# Shaping a minibinder against a SiaC family domain

The target is a SiaC family regulatory phosphoprotein domain-containing protein from the Bacteroidota/Chlorobiota group. Its binding site is largely helical, with hydrophobic side chains set among many acidic ones.

Target sequence: MEVIKIIGTDDTPSVTLDAQNEIFEISGRSLPEDVAAFYEPILDWLDRYAEEPNEKTVFNFKLVYFNTASSKLILDILLKLEEMHEDDKEILIRWHFPEDDEDMEEAGEEYADIVEVPFEQVSYSLD

Starting 65-residue minibinder: DEEEEEEDEDFAEAMRLLRKLKHGLADDAEIERLRRLAPILAETGDDYATRRLIRKIRRALEEAQ

Here is the predicted structure of the unmutated complex.
């Protein structure tokens, strides 16, 4: 599978999708001007990955902020991972949030309640 | 874009109500609101996340009967 590596900006997240090295990470801030265009290559990659996913996928979200438009595309990603889980692949979502960010912690809890895939909530210090 | 914001608000409400239903915390009015939201979402969006959310809503409503 090809590797996706997108360098983040102040308004768009960093993304690394590398199945061979088992790296699945989205981090930073998500406020793209065209949210559909930004996430399209990521969603397309996941559709191809889902044809022969790894036996285990640990997908990391390390977002410090995302807007409402991005929240729908984030759910899209999670639902594609859920479909792999429904097909008997091991999926773990690791939702990282800054320890003092109640909004990001709550966002992870809301997603974890909606999608039927294992979630791990991980706090971290911004120090 | 006001249309996208209105769709996002219905989407966000549907997620919150589905969460309440799955936890057994939704009252009759909230269940009825969720039942009405499913066709509204279907009319305003055909994207993957919206279609999957509608499926989850309908499944959860059937299980609550």
């Amino acid at each position: 599978m090809e590797v996706i590596k997108i360098i983040g900006t102040d308004d768009t997240p960093s993304v690394t999708l590398d199945a061979q090295n088992e790296i699945f990470e989205i981090s930073g801030r998500s406020l793209p001007e065209d949210v559909a265009a930004f996430y399209e290559p990521i969603l397309d990659w996941l559709d191809r990955y889902a044809e022969e996913p790894n036996e285990k996928t640990v997908f990391n979200f390390k977002l410090v902020y995302f807007n409402t438009a991005s929240s729908k595309l984030i759910l899209d990603i999670l639902l594609k991972l859920e479909e792999m889980h429904e097909d008997d692949k091991e999926i773990l979502i690791r939702w990282h949030f800054p320890e003092d960010d109640e909004d990001m912690e709550e966002a992870g809890e809301e997603y974890a309640d909606i999608v039927e895939v294992p979630f791990e909530q991980v706090s971290y210090s911004l120090d | 874009d006001e249309e996208e914001e209105e769709e996002d608000e219905d989407f966000a409400e549907a997620m919150r109500l589905l969460r309440k239903l799955k936890h057994g915390l939704a009252d009759d009015a909230e269940i009825e609101r969720l039942r009405r939201l499913a066709p509204i979402l279907a009319e305003t969006g055909d994207d993957y996340a919206t279609r999957r959310l509608i499926r989850k809503i309908r499944r959860a409503l059937e299980e609550a009967q």

All structures here are models, and every verdict on binding is a prediction drawn from a modeled interface rather than a measurement. Each variant is built from, and compared with, the best design so far, called the reference. Substitutions always refer to the binder.

## The hydrophobic center and its rim

The first variant combines Met15Ala and Ala49Pro. Met15, in binder helix 1, rests against target Leu75 and Tyr111, while Ala49, in helix 3, touches target Asp76. The pair underperforms in silico and yields no reliable binding pose. Alanine may leave a cavity, or proline may disturb the helix.

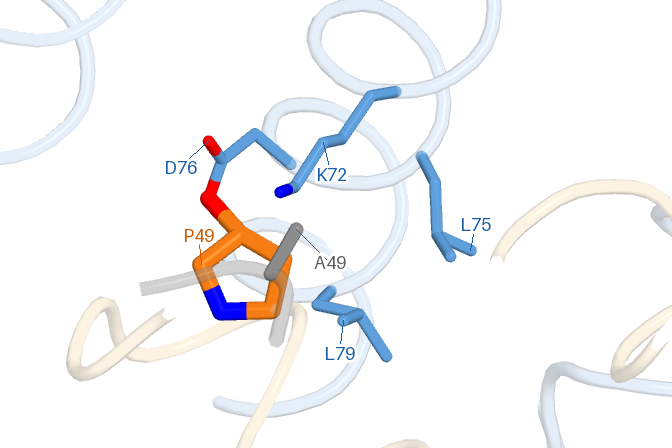
Ala49Pro near target Lys72, Leu75, Asp76 and Leu79, with the old side chain gray, the new one orange and target residues blue. Dashes in these pictures mark polar contacts in a single prediction; some don't hold up in repeat predictions, and the text doesn't count them.

Next come Phe11Glu and Lys56Tyr. Phe11 lies against target Lys72 and Leu75; Lys56 forms a salt bridge with target Glu82 and a hydrogen bond to the Ile114 backbone. This variant also underperforms, and its placement is uncertain. Losing a hydrophobic ring or a complementary charge could each be responsible.

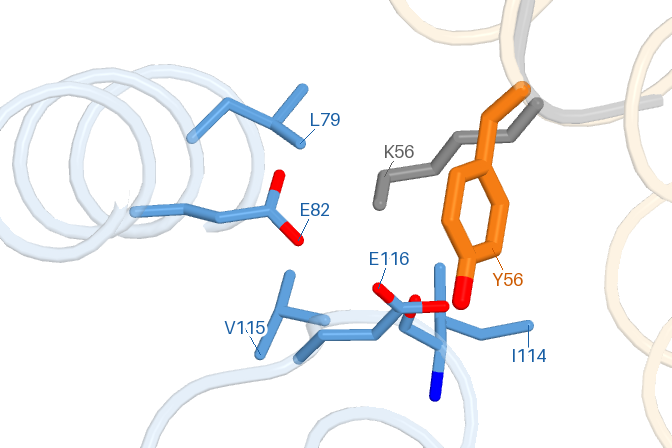
Lys56Tyr, overlaid on the reference pose, near target Glu82, Ile114 and Glu116.

Asp8Asn removes a charge from a helix 1 residue that contacts target Thr68. Predicted performance is essentially unchanged, so the substitution is not kept. Asparagine only grazes Thr68 and Ala69, suggesting that the charge matters little here.

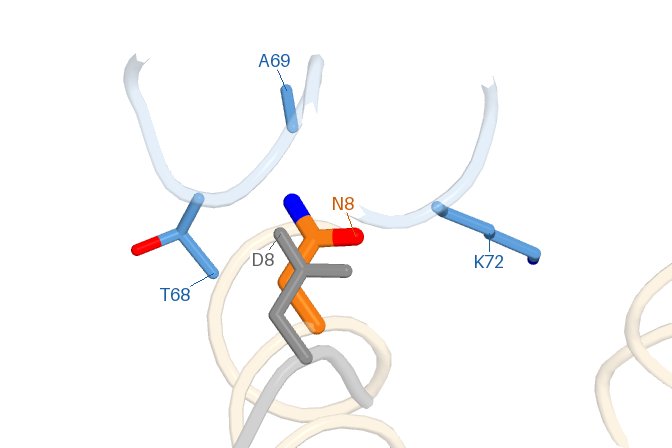
Asp8Asn beside target Thr68, Ala69 and Lys72.

Met15Tyr and Lys22Trp put aromatic rings in helix 1, replacing the methionine against target Leu75 and Tyr111 and a lysine that brushes Asp113, Ile114 and Glu116. The result underperforms in silico, without a dependable pose. Either ring may be too bulky.

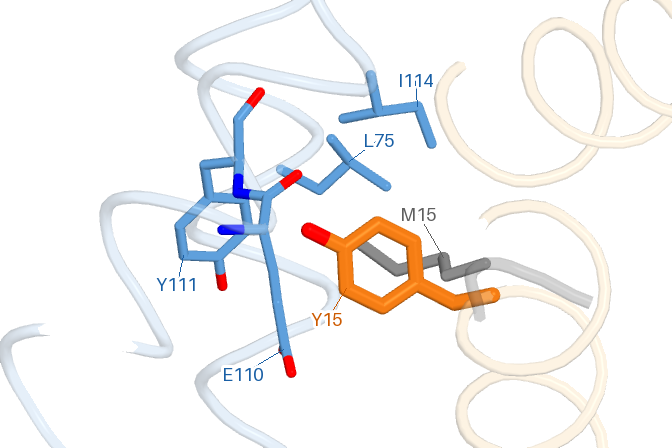
Met15Tyr among target Leu75, Glu110, Tyr111 and Ile114.

Asp8Pro and Met15His alter the residues facing target Thr68 and the Leu75/Tyr111 patch, respectively. Again the variant underperforms, and no trustworthy complex emerges. Histidine may be too polar for the patch, although proline could also distort helix 1.

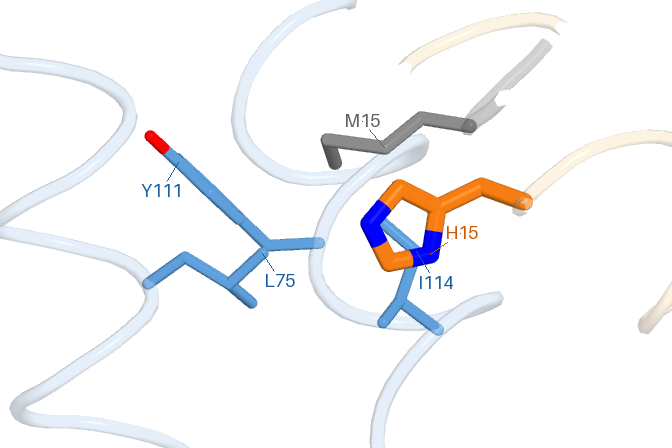
Met15His near target Leu75, Tyr111 and Ile114.

Phe11Leu shrinks the side chain against target Lys72 and Leu75. It comes with Arg52His, in helix 3, where arginine lies along target Leu79, hydrogen-bonds to its backbone and pairs with Glu82 and Glu83. Together they underperform in silico, leaving the pose unresolved. Both shorten the binder's reach, and histidine is mostly uncharged, so either could cost contacts.

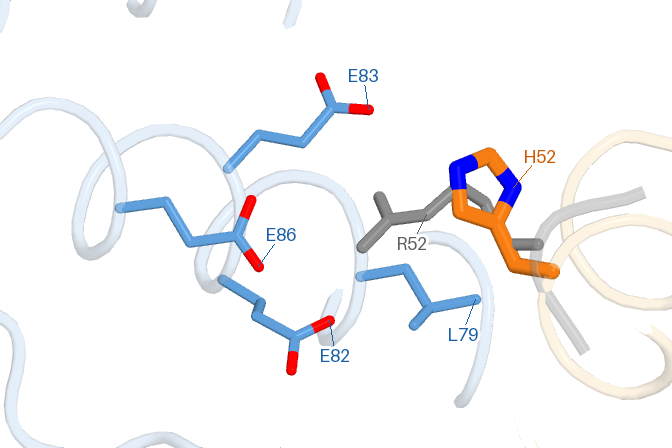
Arg52His near target Leu79, Glu82, Glu83 and Glu86.

Met15Ala returns with Lys56Arg, trimming the contact with target Leu75 and Tyr111 while keeping a positive charge opposite Glu82. This combination underperforms too, with no convincing placement. Since lysine to arginine is conservative, the lost methionine is the likelier cause, though it is not isolated.

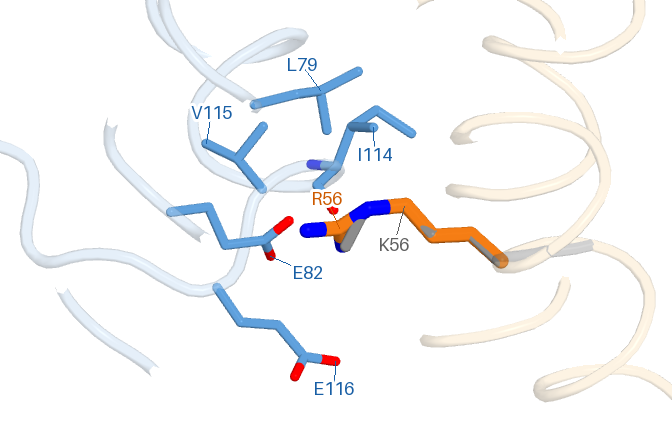
Lys56Arg, overlaid on the reference pose, near target Glu82, Ile114 and Glu116.

## Along helix 1

Asp8Asn, opposite target Thr68, is now joined by Ala12Val, at a position with no steady target contact. The variant outperforms the reference in silico and replaces it. Asn8 settles against Thr68 and Ala69, Val12 lightly touches target Thr68, Ser71 and Glu110, and binder Met15 gains contact with target Ile114. Because Asp8Asn alone was neutral, valine probably makes the difference, alone or with asparagine, perhaps by filling space at the edge.

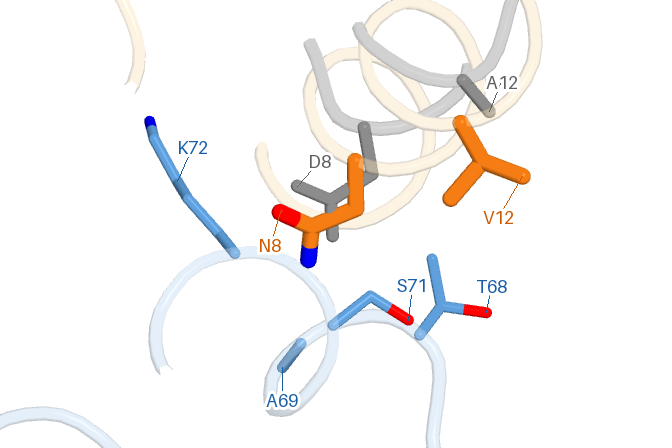
Asp8Asn and Ala12Val beside target Thr68, Ala69, Ser71 and Lys72.

Arg19His is paired with Gly45Ala. Arg19 lies against target Glu110 and forms salt bridges with Glu109 and Asp113; Gly45, in a loop, has no lasting target contact. The pair outperforms in silico and becomes the reference. His19 touches Glu109 and Glu110 and hydrogen-bonds to Asp113, while Ala45 skims target Lys72. Binder Val12, Ala49 and Leu53 gain contacts with target Thr68, Leu75 and Ile114, respectively, although Ala49 leaves Asp76 and binder Tyr48 loses a hydrogen bond to the target's Leu79 backbone. Closer hydrophobic packing may outweigh the lost salt bridges, but neither substitution can be credited separately.

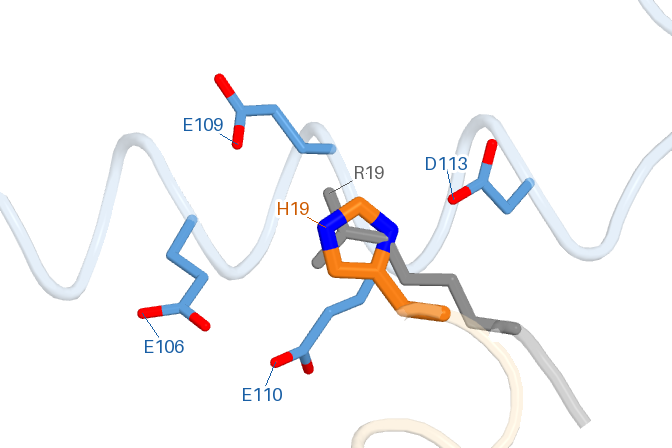
Arg19His facing target Glu106, Glu109, Glu110 and Asp113.

Met15Tyr is then tested alone, replacing a methionine that now sits against target Tyr111 and Ile114. It underperforms in silico and is dropped. Tyrosine retains both neighbors and reaches target Ser71 and Glu110, and new salt bridges appear elsewhere. The contacts do not explain the loss; a flexible, nonpolar chain may simply fit better than a rigid ring.

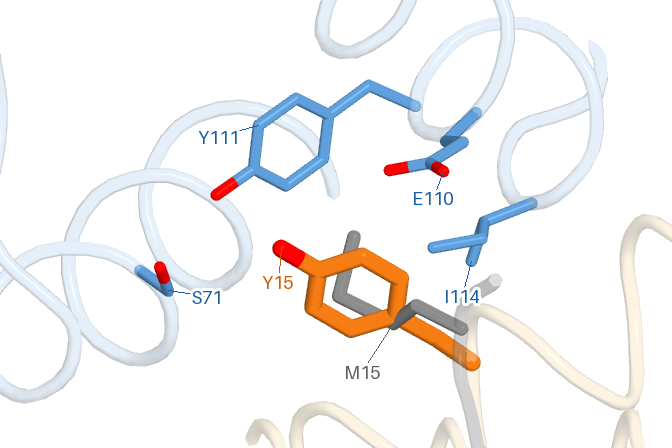
Met15Tyr among target Ser71, Glu110, Tyr111 and Ile114.

## Helix 3 and the flanking contacts

Tyr48Gln replaces a helix 3 ring that rests on target Leu79 and hydrogen-bonds to Glu83. This variant outperforms by a wide margin in silico and is carried forward. Glutamine preserves both interactions. Binder Arg52 now lies against target Ile114 and hydrogen-bonds to its backbone, while binder Phe11 loses touch with Leu75. Removing the bulky ring plausibly lets helix 3 seat more favorably.

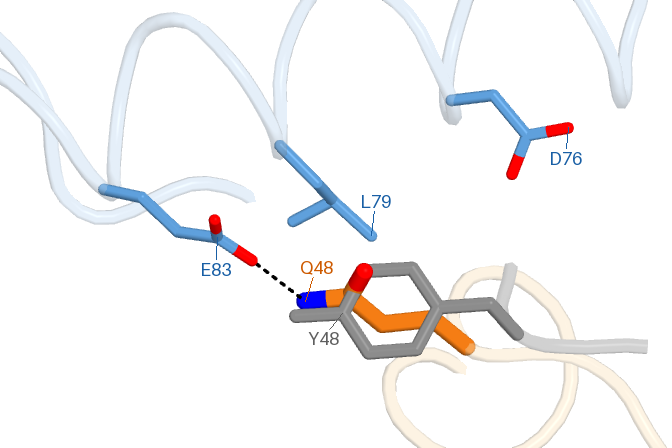
Tyr48Gln beside target Asp76, Leu79 and Glu83.

Arg16Tyr and Arg52Glu remove positive charges. Arg16, in helix 1, only brushes target Glu106 and Glu110, whereas Arg52 contacts Leu79 and Ile114 and forms a salt bridge with Glu82. The variant underperforms in silico. Tyr16 rests against Glu106; Glu52 keeps Leu79 but loses Ile114 and brings negative charge close to Glu82. That repulsion is a likely contributor.

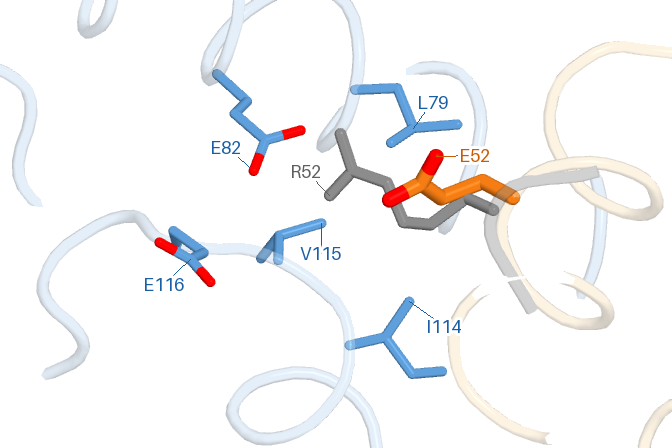
Arg52Glu near target Leu79, Glu82, Ile114 and Glu116.

Arg16His and Gln48Pro change the light contact with target Glu106 and Glu110 and the residue touching Leu79 and Glu83. The pair is on a par with the reference in silico and is not adopted. His16 hydrogen-bonds to Glu106 and Glu110, while Pro48 loses the Glu83 bond and scarcely reaches Leu79. The effects may cancel, or both positions may tolerate these residues.

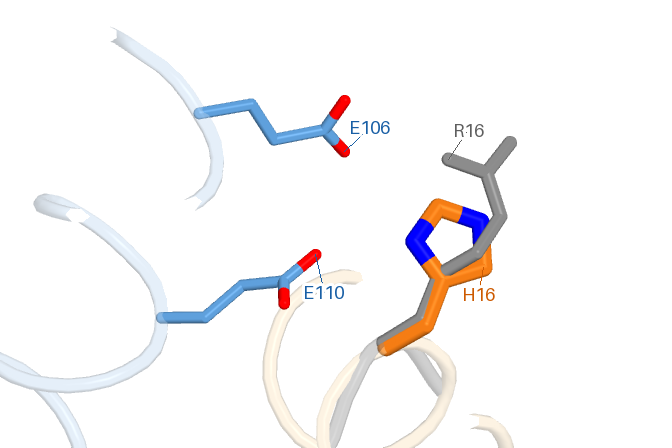
Arg16His facing target Glu106 and Glu110.

Ala49Glu and Leu53Trp enlarge the helix 3 residues against target Leu75 and Ile114, respectively. In silico, the variant underperforms severely. Glu49 forms a salt bridge with target Lys80 but approaches the like charges of Asp76 and Glu83, while Trp53 spans Leu75 and Ile114. Binder Gln48 and Arg52 both lose target Leu79, suggesting that repulsion, bulk or both displace the helix.

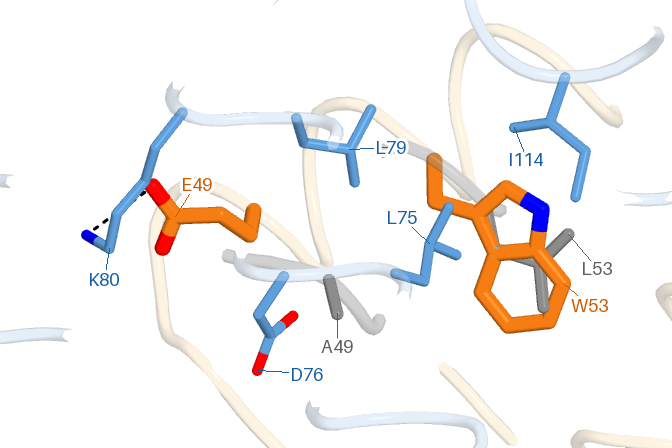
Ala49Glu and Leu53Trp, with the old binder overlaid on the new pose, near target Leu75, Asp76, Leu79, Lys80 and Ile114.

Val12Glu replaces the valine against target Thr68, and Arg52Asn shortens the side chain engaging Leu79, Glu82 and Ile114. This pair also underperforms by a large margin. Glu12 keeps Thr68 and hydrogen-bonds to target Ser71, but Asn52 retains only Leu79. Losing arginine's reach and charge would fit the other variants at position 52, though Glu12 may share responsibility.

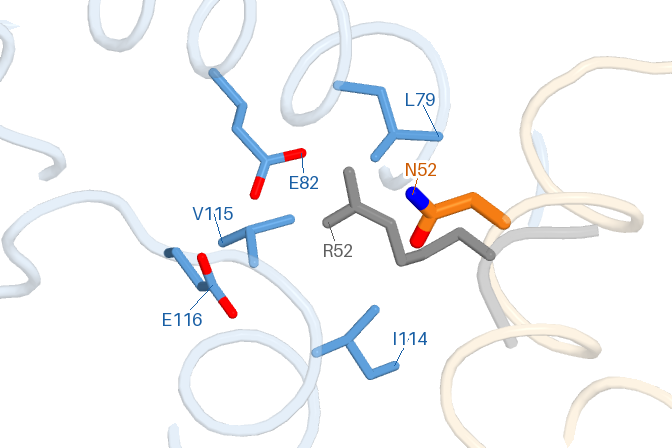
Arg52Asn near target Leu79, Glu82, Ile114 and Glu116.

His23Tyr changes a helix 1 hydrogen-bond partner of target Asp113, and Leu53Asn makes the residue against Ile114 polar. The variant underperforms heavily in silico, and its pose cannot be assigned with confidence. Asparagine may suit the hydrophobic surface poorly, or tyrosine may disrupt the bond to Asp113.

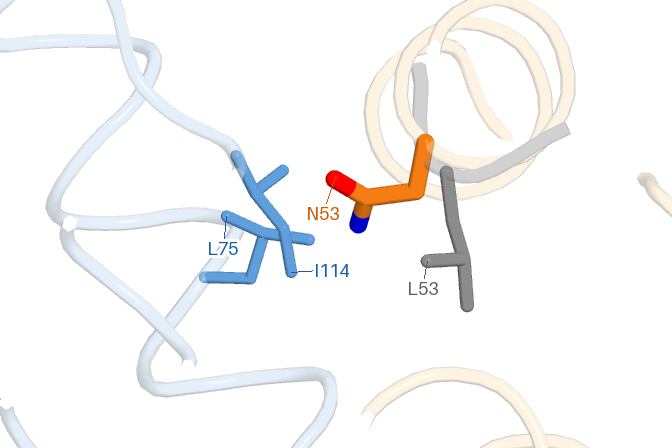
Leu53Asn, overlaid on the reference pose, beside target Leu75 and Ile114.

## What the target favors

The best design carries Asp8Asn, Ala12Val, Arg19His, Gly45Ala and Tyr48Gln. It far outperforms the starting design in silico, and its interface is modeled with confidence.

Final sequence: DEEEEEENEDFVEAMRLLHKLKHGLADDAEIERLRRLAPILAETADDQATRRLIRKIRRALEEAQ

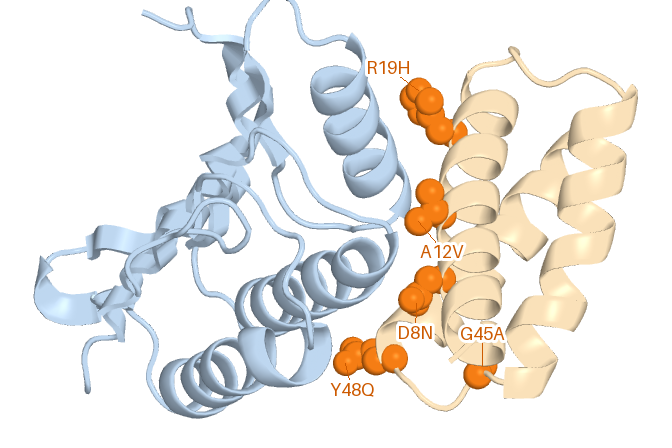
The final complex, with the target pale blue, the binder pale orange and side chains that differ from the start as orange spheres.

The predictions favor a closely fitted hydrophobic center: binder Met15 against target Tyr111 and Ile114, Leu53 against Ile114, and a small Ala49 against Leu75. Beside it, binder Phe11 covers target Ser71 and Lys72, while Asn8 and Val12 meet Thr68.

At the acidic rim, the models favor polar or positive partners. Binder His19, Lys22 and His23 hydrogen-bond to target Asp113, Lys56 pairs with Glu116, and the long Arg52 links Leu79, Glu82 and Ile114. In the adjoining loop, binder Asp47 pairs with target Lys72. Position 48 does much better with glutamine than with tyrosine.

The predictions argue against tyrosine at binder position 15. Less certainly, because the changes came in pairs, they discourage other replacements of Met15, replacing Phe11, shortening Arg52, negative charge at 49 or 52, and very bulky or polar residues at 53.